User: How does an antibody grip a site where small alanines and exposed hydrophobic side chains lie among charged residues? The target is a CinA C-terminal domain-containing protein from Actinomycetota.

Target sequence: MSAARVVEALRLAGQTVATAESLTGGLLCAALVDVPGASAVVRGGVVAYAPEVKVDVLGVAADVVAERGTVDRLTAEQMALGARRELGADWAVSTTGVAGPDPSEGKPVGTVFVAVVGPAGSRVIDLHLEGDRRAVREQTVAAALSALVARVEEQNDPAPR

Starting Fv: VH: QVELVQSGAEVKKPGESLKISCKGSGYNLRLFWIGWVRQAPGKGLEWMGEILLISSFTEYSPSFQGQVTISADKSISTAYLQWSSLKASDTAMYYCARLQGPFGKRSYWGQGTLVTVSS VL: DIALTQPASVSGSPGQSITISCTGTSSGNSLFYYFSWYQQHPGKAPKLMIYEDSKRPSGVSNRFSGSKSGNTASLTISGLQAEDEADYYCSSEDVINDVLVFGGGTKLTVL

Here is the predicted structure of the unmutated complex.
Amino acid sequence: MSAARVVEALRLAGQTVATAESLTGGLLCAALVDVPGASAVVRGGVVAYAPEVKVDVLGVAADVVAERGTVDRLTAEQMALGARRELGADWAVSTTGVAGPDPSEGKPVGTVFVAVVGPAGSRVIDLHLEGDRRAVREQTVAAALSALVARVEEQNDPAPR
Amino acid sequence: QVELVQSGAEVKKPGESLKISCKGSGYNLRLFWIGWVRQAPGKGLEWMGEILLISSFTEYSPSFQGQVTISADKSISTAYLQWSSLKASDTAMYYCARLQGPFGKRSYWGQGTLVTVSS
Amino acid sequence: DIALTQPASVSGSPGQSITISCTGTSSGNSLFYYFSWYQQHPGKAPKLMIYEDSKRPSGVSNRFSGSKSGNTASLTISGLQAEDEADYYCSSEDVINDVLVFGGGTKLTVL
Repeated sequence: MSAARVVEALRLAGQTVATAESLTGGLLCAALVDVPGASAVVRGGVVAYAPEVKVDVLGVAADVVAERGTVDRLTAEQMALGARRELGADWAVSTTGVAGPDPSEGKPVGTVFVAVVGPAGSRVIDLHLEGDRRAVREQTVAAALSALVARVEEQNDPAPR
Repeated sequence: QVELVQSGAEVKKPGESLKISCKGSGYNLRLFWIGWVRQAPGKGLEWMGEILLISSFTEYSPSFQGQVTISADKSISTAYLQWSSLKASDTAMYYCARLQGPFGKRSYWGQGTLVTVSS
Repeated sequence: DIALTQPASVSGSPGQSITISCTGTSSGNSLFYYFSWYQQHPGKAPKLMIYEDSKRPSGVSNRFSGSKSGNTASLTISGLQAEDEADYYCSSEDVINDVLVFGGGTKLTVL
């Protein structure tokens, strides 16, 4: 399971993670917490569902939300940076997107951004997902876990000699 | 430099067991995964699974779950791929590799181990 | 059923550009969001040419470029040379099923 691989990688690295969730509504954090031993690595999460919570709690720039919207790669990146700072984690993962059933911000259902922020910087993933509201949310969790573990493992990749 | 060195070619009969090895060197990080990739003669590449050397935490492709055993001996930086009972359809080249998913800007591959299973 | 579909073969003349496609096909719930490309010469292990859809590892010629549109990744080789004759494999992770998938491979012939 990707969540089990995430927890194992973080535990061996002695590192922690926080989540910043919009469309996933806490499902990402719950997937991590489901893994035995998660308390050693999961700092917690913020469900920043309303736009103003992204600004007020996670410190997303108000003009970014106003000009680019809540479903945007820059908003996703700033959500993750905010959660990493507020929860004192080594890593943070954010999710924001359009779960449906209706489009939002001029973007079709299934438009999702996942950001992973760690000690060596950030990575944002653009997703175009299919299915109903629950399917979009669940696929986002799977992609977020995969993106997080890839970044944790990359940082711990042996340096060439 | 990271190097992956595999055990030599094998010629076996159906029903026999086999364990092939992949020894890594030139690294010192705790999160070193070794994956196994099969390539049947004239065919494409198939991911079989991966193992984290330090903890033996293992993931299998559903297609290979229960068909092979992936294991490790961290004291000698070695991963293994094992069959309890070989079939003729197991004839293939087997690579070990460090693949690290779609974000991996480096990949390291062993030289391959040719396994031939014939009656 | 999870597959990455590539043409079996492509060909081109020296100096031309060619493109190899890779399309994720599935009868079920699958998600491929980034693609890698590998080059394999006969008898040799694969070599990573493109990762993250369009990025080149250090030491890979800028004649190799990658792109993605929807569920289809493309590898483009410009200024085709004889040494480019090899098998090419796309790869991506199906993040739903935790499976790394390789395409069936494309044989490039340089005429």

Reply: It needs to cover the nonpolar patches while giving partners to the charges it shields from water. All structures and binding outcomes here are computational estimates, with none measured.

H: and L: mark the binder's heavy and light chains, and target residues have no prefix. Numbering is sequential along each chain, not by an antibody scheme. Each round is compared with the working design, the best so far.

User: What does L:Leu31Trp do?

Reply: The calculation strongly disfavors it. In CDR-L1, leucine rests against the target's Leu129. The tryptophan variant cannot be placed reliably, so crowding by the larger ring is only a possible explanation. Leucine stays.

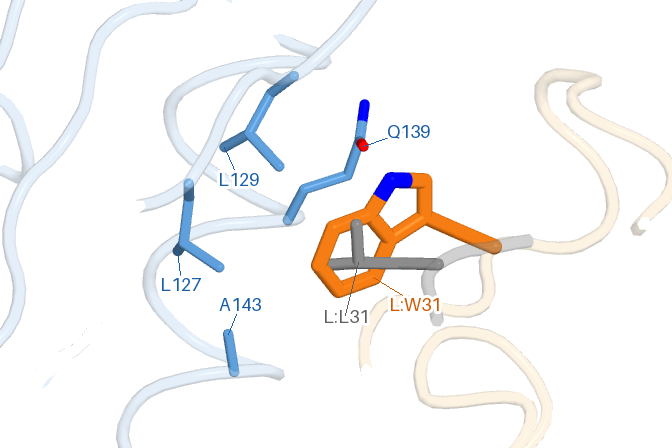
L:Leu31Trp near Leu127, Leu129, Gln139 and Ala143, with the old side chain gray, the new one orange and target residues blue. These views use one predicted model apiece and draw its polar contacts as dashes; the description keeps to bonds found in a majority of the models.

User: What about H:Leu52Val?

Reply: It is expected to reduce affinity and is dropped. This CDR-H2 leucine helps cover Leu12 on a target helix. Valine may be too short to do the same, though its modelled position is too uncertain to tell.

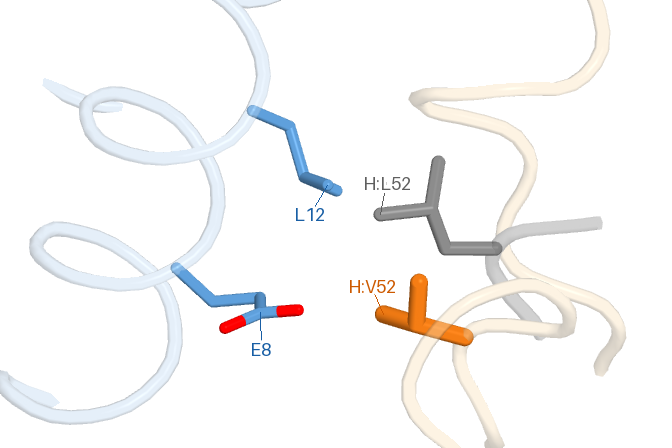
H:Leu52Val beside the target's Glu8 and Leu12.

User: How does H:Trp33Asp fare?

Reply: A large reduction in affinity is expected. The CDR-H1 tryptophan lies against Arg5 and Glu153 and hydrogen-bonds to the latter. The variant yields no trustworthy arrangement, but aspartate presumably sacrifices that broad surface and may repel Glu153. The starting design stands.

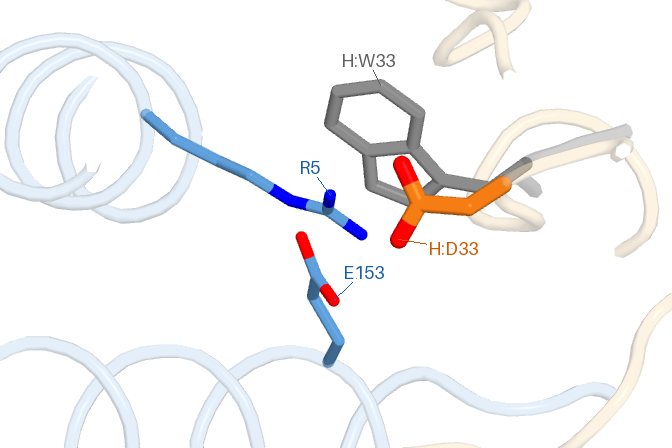
H:Trp33Asp laid onto the earlier design's pose, with Arg5 and Glu153.

User: And H:Pro102Leu, in CDR-H3?

Reply: This edit is strongly favored by the calculation and enters the working design. Proline has no lasting target contact, whereas leucine reaches Ala147, plausibly filling the space above that small helical residue. Elsewhere, L:Tyr33 gains a hydrogen bond to the Asp126 backbone, while packing is lost between H:Trp33 and Glu153 and between L:Tyr34 and Ile125.

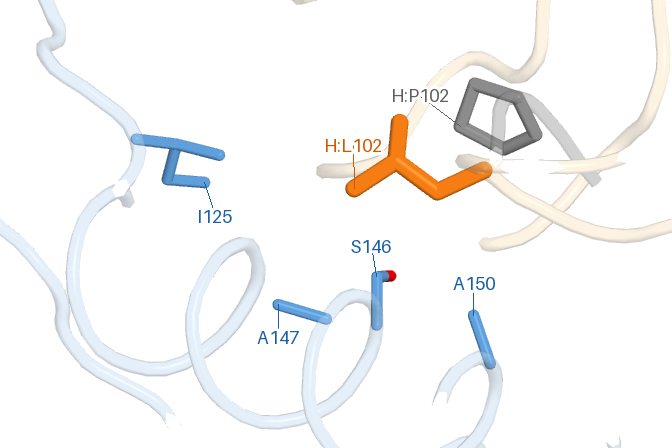
H:Pro102Leu with Ile125, Ser146, Ala147 and Ala150.

User: What happens next door with H:Gly101Arg?

Reply: It is expected to enhance affinity and is carried forward. Glycine makes no consistent contact, and arginine sits near Arg5, a like charge, which does not explain the gain. The benefit may be indirect: H:Tyr27 now meets Asp157, and the L:Val95 backbone hydrogen-bonds to Ser146.

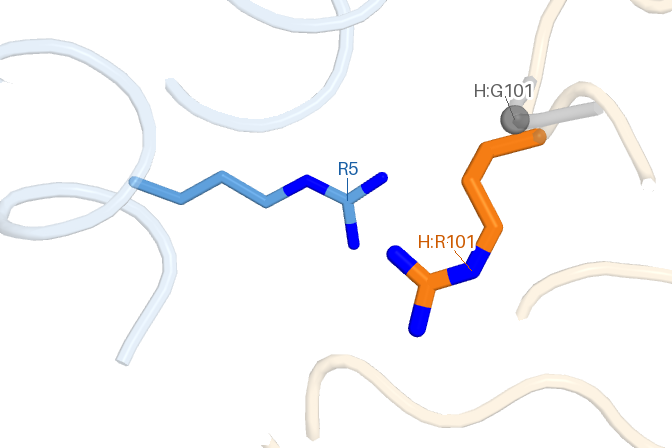
H:Gly101Arg near the target's Arg5.

User: What follows from L:Glu52Trp?

Reply: Affinity is expected to fall sharply, so glutamate stays. It forms a salt bridge from CDR-L2 to Arg123, which tryptophan only grazes. Losing that charge pairing is the likely cause, although several other contacts also change.

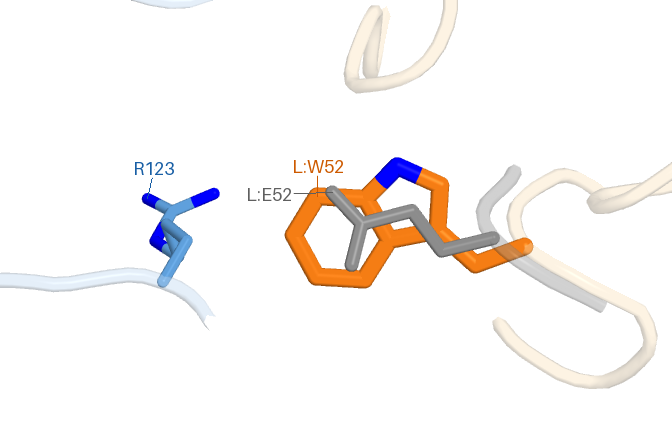
L:Glu52Trp beside the target's Arg123.

User: How about H:Phe32Thr?

Reply: The calculation is essentially indifferent. Phenylalanine in CDR-H1 only brushes Asn156 and Asp157, and threonine only Asp157. The binder shifts, bringing H:Val2 against Pro160 while H:Tyr27 and H:Arg106 lose their holds on the target's C-terminal tail. The edit is not kept.

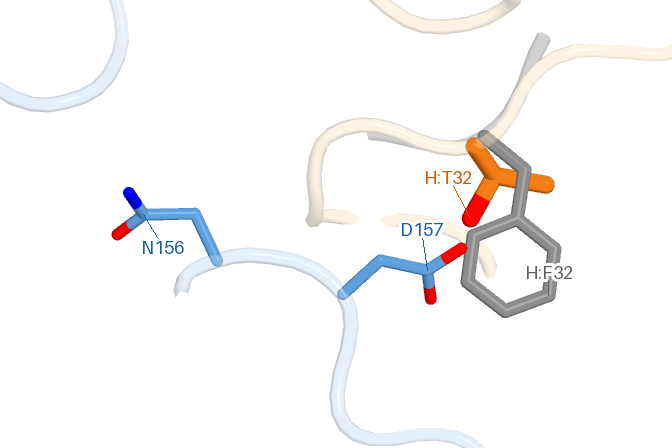
H:Phe32Thr with Asn156 and Asp157.

User: What does a round with L:Tyr33Ile give?

Reply: The calculation favors it, and it joins the working design. The CDR-L1 tyrosine covers Ile125 and Leu127 and hydrogen-bonds to Asp126. Isoleucine gives up those bonds and sits against Leu127 and Ala143, suggesting that a compact hydrophobic group suits this spot between strand and helix. Among other changes, H:Leu102 gains contact with Ser146, while L:Val95 loses its Ala143 contact and its backbone bond to Ser146.

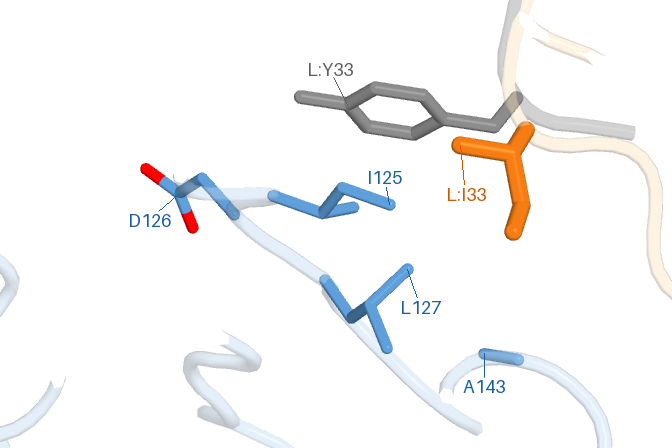
L:Tyr33Ile among Ile125, Asp126, Leu127 and Ala143.

User: And H:Phe32Ile?

Reply: Expected affinity is about the same, so phenylalanine remains. Isoleucine settles against Asp157, where the ring now just skims Asn156 and Pro158. Other tail contacts are traded, including a lost hydrogen bond from H:Gln100 and a new one from H:Lys105, and the changes may cancel.

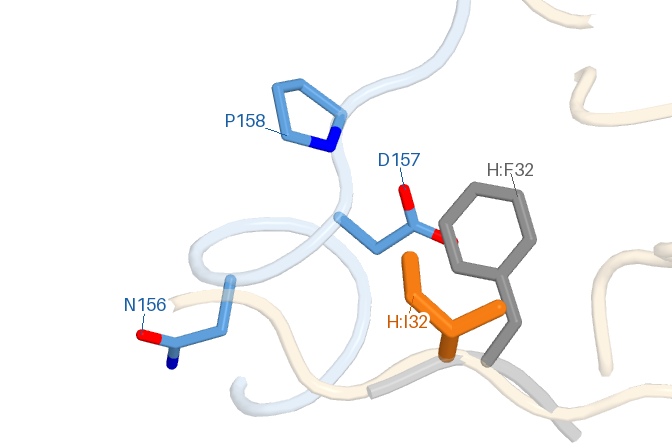
H:Phe32Ile with Asn156, Asp157 and Pro158.

User: What is the effect of H:Arg106Met?

Reply: It is heavily disfavored by the calculation and set aside. The CDR-H3 arginine hydrogen-bonds to the Pro158 backbone, while methionine finds no stable partner. H:Phe103 also loses contact with Arg123 and Ile125, so a wider disturbance of the loop may matter more than the missing bond.

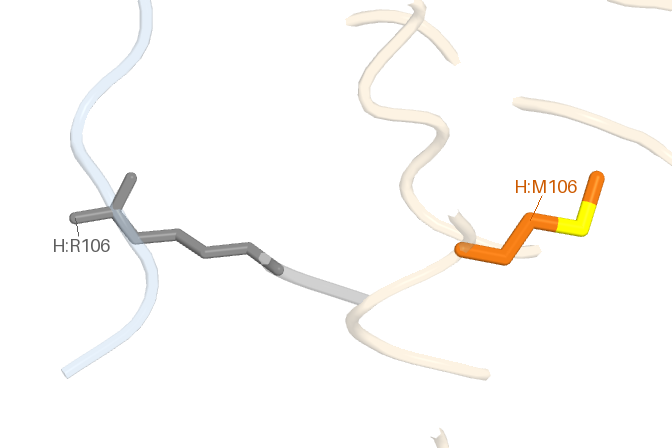
H:Arg106Met, with the old binder laid onto the new pose.

User: How does L:Ile96Leu compare?

Reply: It is neither favored nor disfavored. Both isomers lean on Gln139 from CDR-L3, apparently offering equivalent surface. The working design keeps isoleucine.

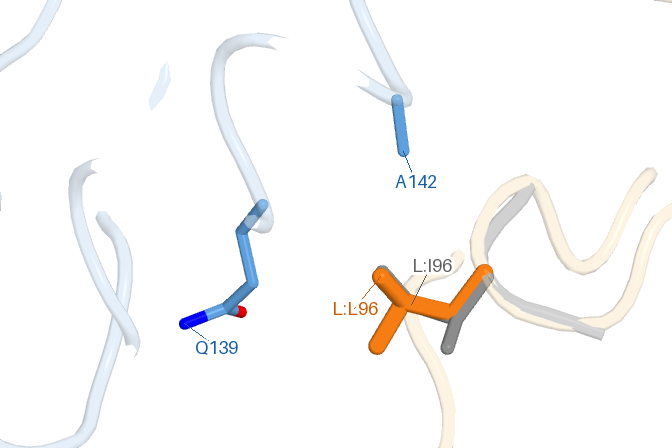
L:Ile96Leu near Gln139 and Ala142.

User: What about L:Asp98Glu?

Reply: Little change in affinity is expected, and aspartate stays. From CDR-L3 it touches Met1 and hydrogen-bonds to the Ser2 backbone. The longer glutamate touches both residues and bonds to both backbones, while H:Arg106 loses its bond to Pro158.

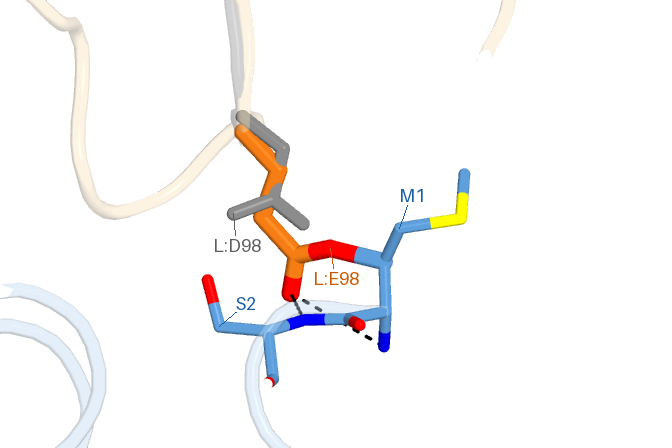
L:Asp98Glu beside the target's Met1 and Ser2.

User: And on the heavy chain, H:Arg98Lys?

Reply: The calculation has no clear preference. Arginine, at the base of CDR-H3, forms a salt bridge with Asp157 that lysine does not maintain, suggesting that this pairing adds little. Arginine is retained.

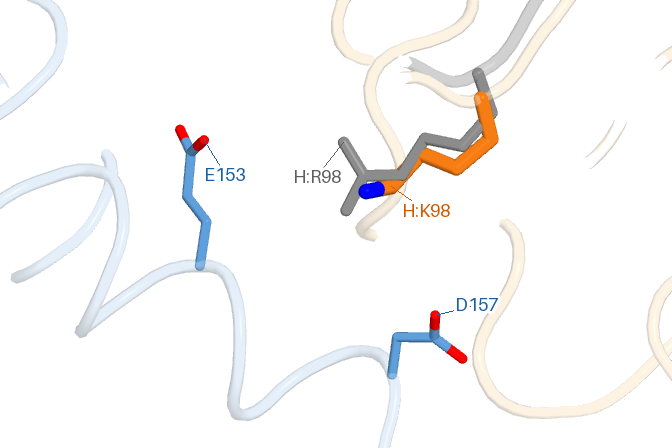
H:Arg98Lys with Glu153 and Asp157.

User: What does L:Ser26His do?

Reply: It leaves predicted affinity about level and is not adopted. Either side chain makes only glancing contact with Glu130, as fits a CDR-L1 position at the rim of the interface.

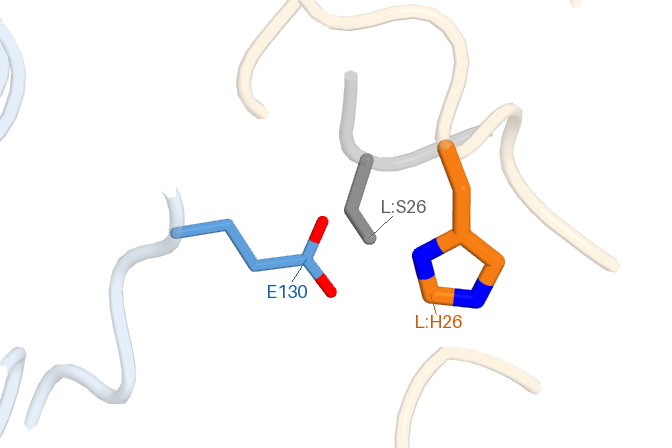
L:Ser26His near the target's Glu130.

User: How does H:Arg106Ser fare?

Reply: No appreciable change in affinity is expected, and the working design stands. Serine loses the Pro158 backbone bond just as methionine does, but H:Phe103 keeps its contacts. The bond itself therefore seems dispensable.

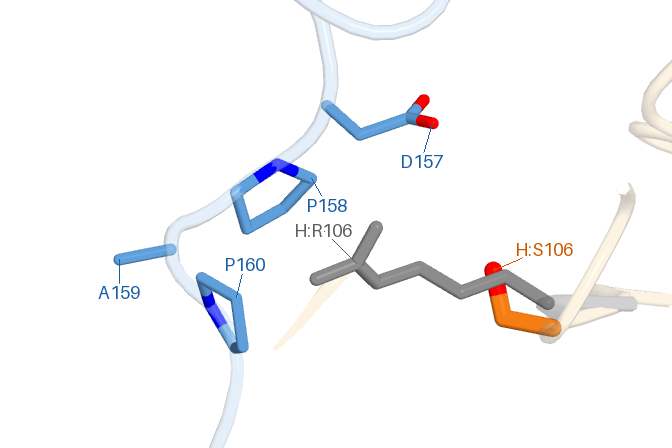
H:Arg106Ser with Asp157, Pro158, Ala159 and Pro160.

User: What happens with H:Gln100Ser?

Reply: It is expected to reduce affinity greatly, so glutamine stays. This CDR-H3 residue hydrogen-bonds to Asp157, which the shorter serine does not engage. H:Val2 also leaves Pro158, and L:Glu93 loses its bond to Ser146. Because H:Phe32Ile tolerates losing the glutamine's bond amid new tail contacts, the penalty may reflect several uncompensated losses.

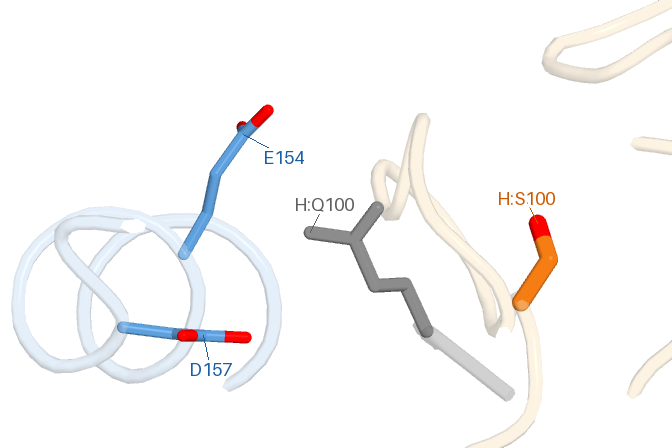
H:Gln100Ser near Glu154 and Asp157.

User: And L:Asp98Met?

Reply: The calculation rates it about even, and it is not carried forward. Methionine lies against Met1 and Ser2 without aspartate's hydrogen bond, so a negative charge appears unnecessary here.

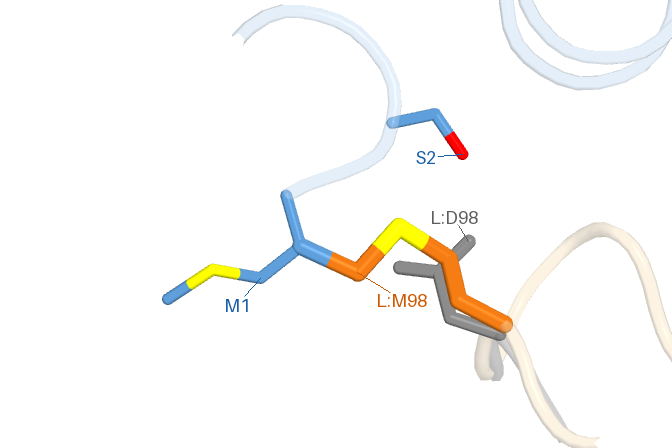
L:Asp98Met beside the target's Met1 and Ser2.

User: Which design comes out best overall?

Reply: The one carrying H:Pro102Leu, H:Gly101Arg and L:Tyr33Ile. The calculation strongly favors it over the start, and its interface is predicted with confidence.

Final Fv: VH: QVELVQSGAEVKKPGESLKISCKGSGYNLRLFWIGWVRQAPGKGLEWMGEILLISSFTEYSPSFQGQVTISADKSISTAYLQWSSLKASDTAMYYCARLQRLFGKRSYWGQGTLVTVSS VL: DIALTQPASVSGSPGQSITISCTGTSSGNSLFIYFSWYQQHPGKAPKLMIYEDSKRPSGVSNRFSGSKSGNTASLTISGLQAEDEADYYCSSEDVINDVLVFGGGTKLTVL

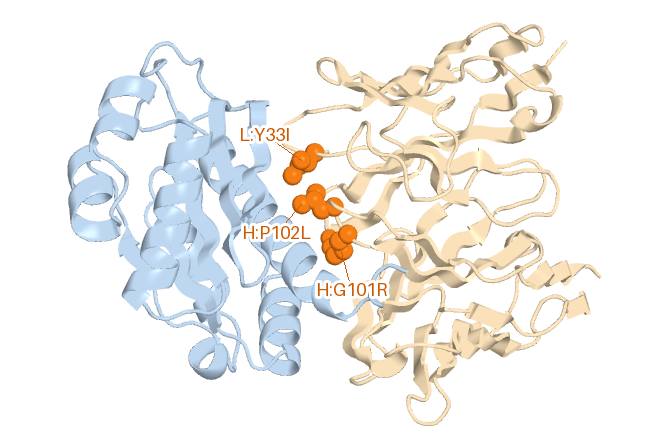
The whole final complex, with the target pale blue, the binder pale orange and side chains that differ from the start as orange spheres.

User: So what does this target want from a binder?

Reply: The predictions favor hydrophobic cover for the alanine-rich helix and its neighboring strand: H:Leu102 on Ala147, L:Ile33 on Leu127 and Ala143, and the unedited H:Phe103 alongside. They also prefer to keep leucine at L:31, against Leu129, and at H:52, against Leu12.

Around those patches, they favor the broad ring of H:Trp33 at Arg5 and Glu153, the acid of L:Glu52 facing Arg123, and the long amide of H:Gln100 reaching Asp157. Arginine is preferred to glycine at H:101, for unclear reasons.

The calculation argues against tryptophan at L:31 or L:52, aspartate at H:33, valine at H:52, serine at H:100 and methionine at H:106, although serine is tolerated there. The substitutions tried at H:32, H:98, L:26, L:96 and L:98 leave predicted affinity about the same, even when they add contacts.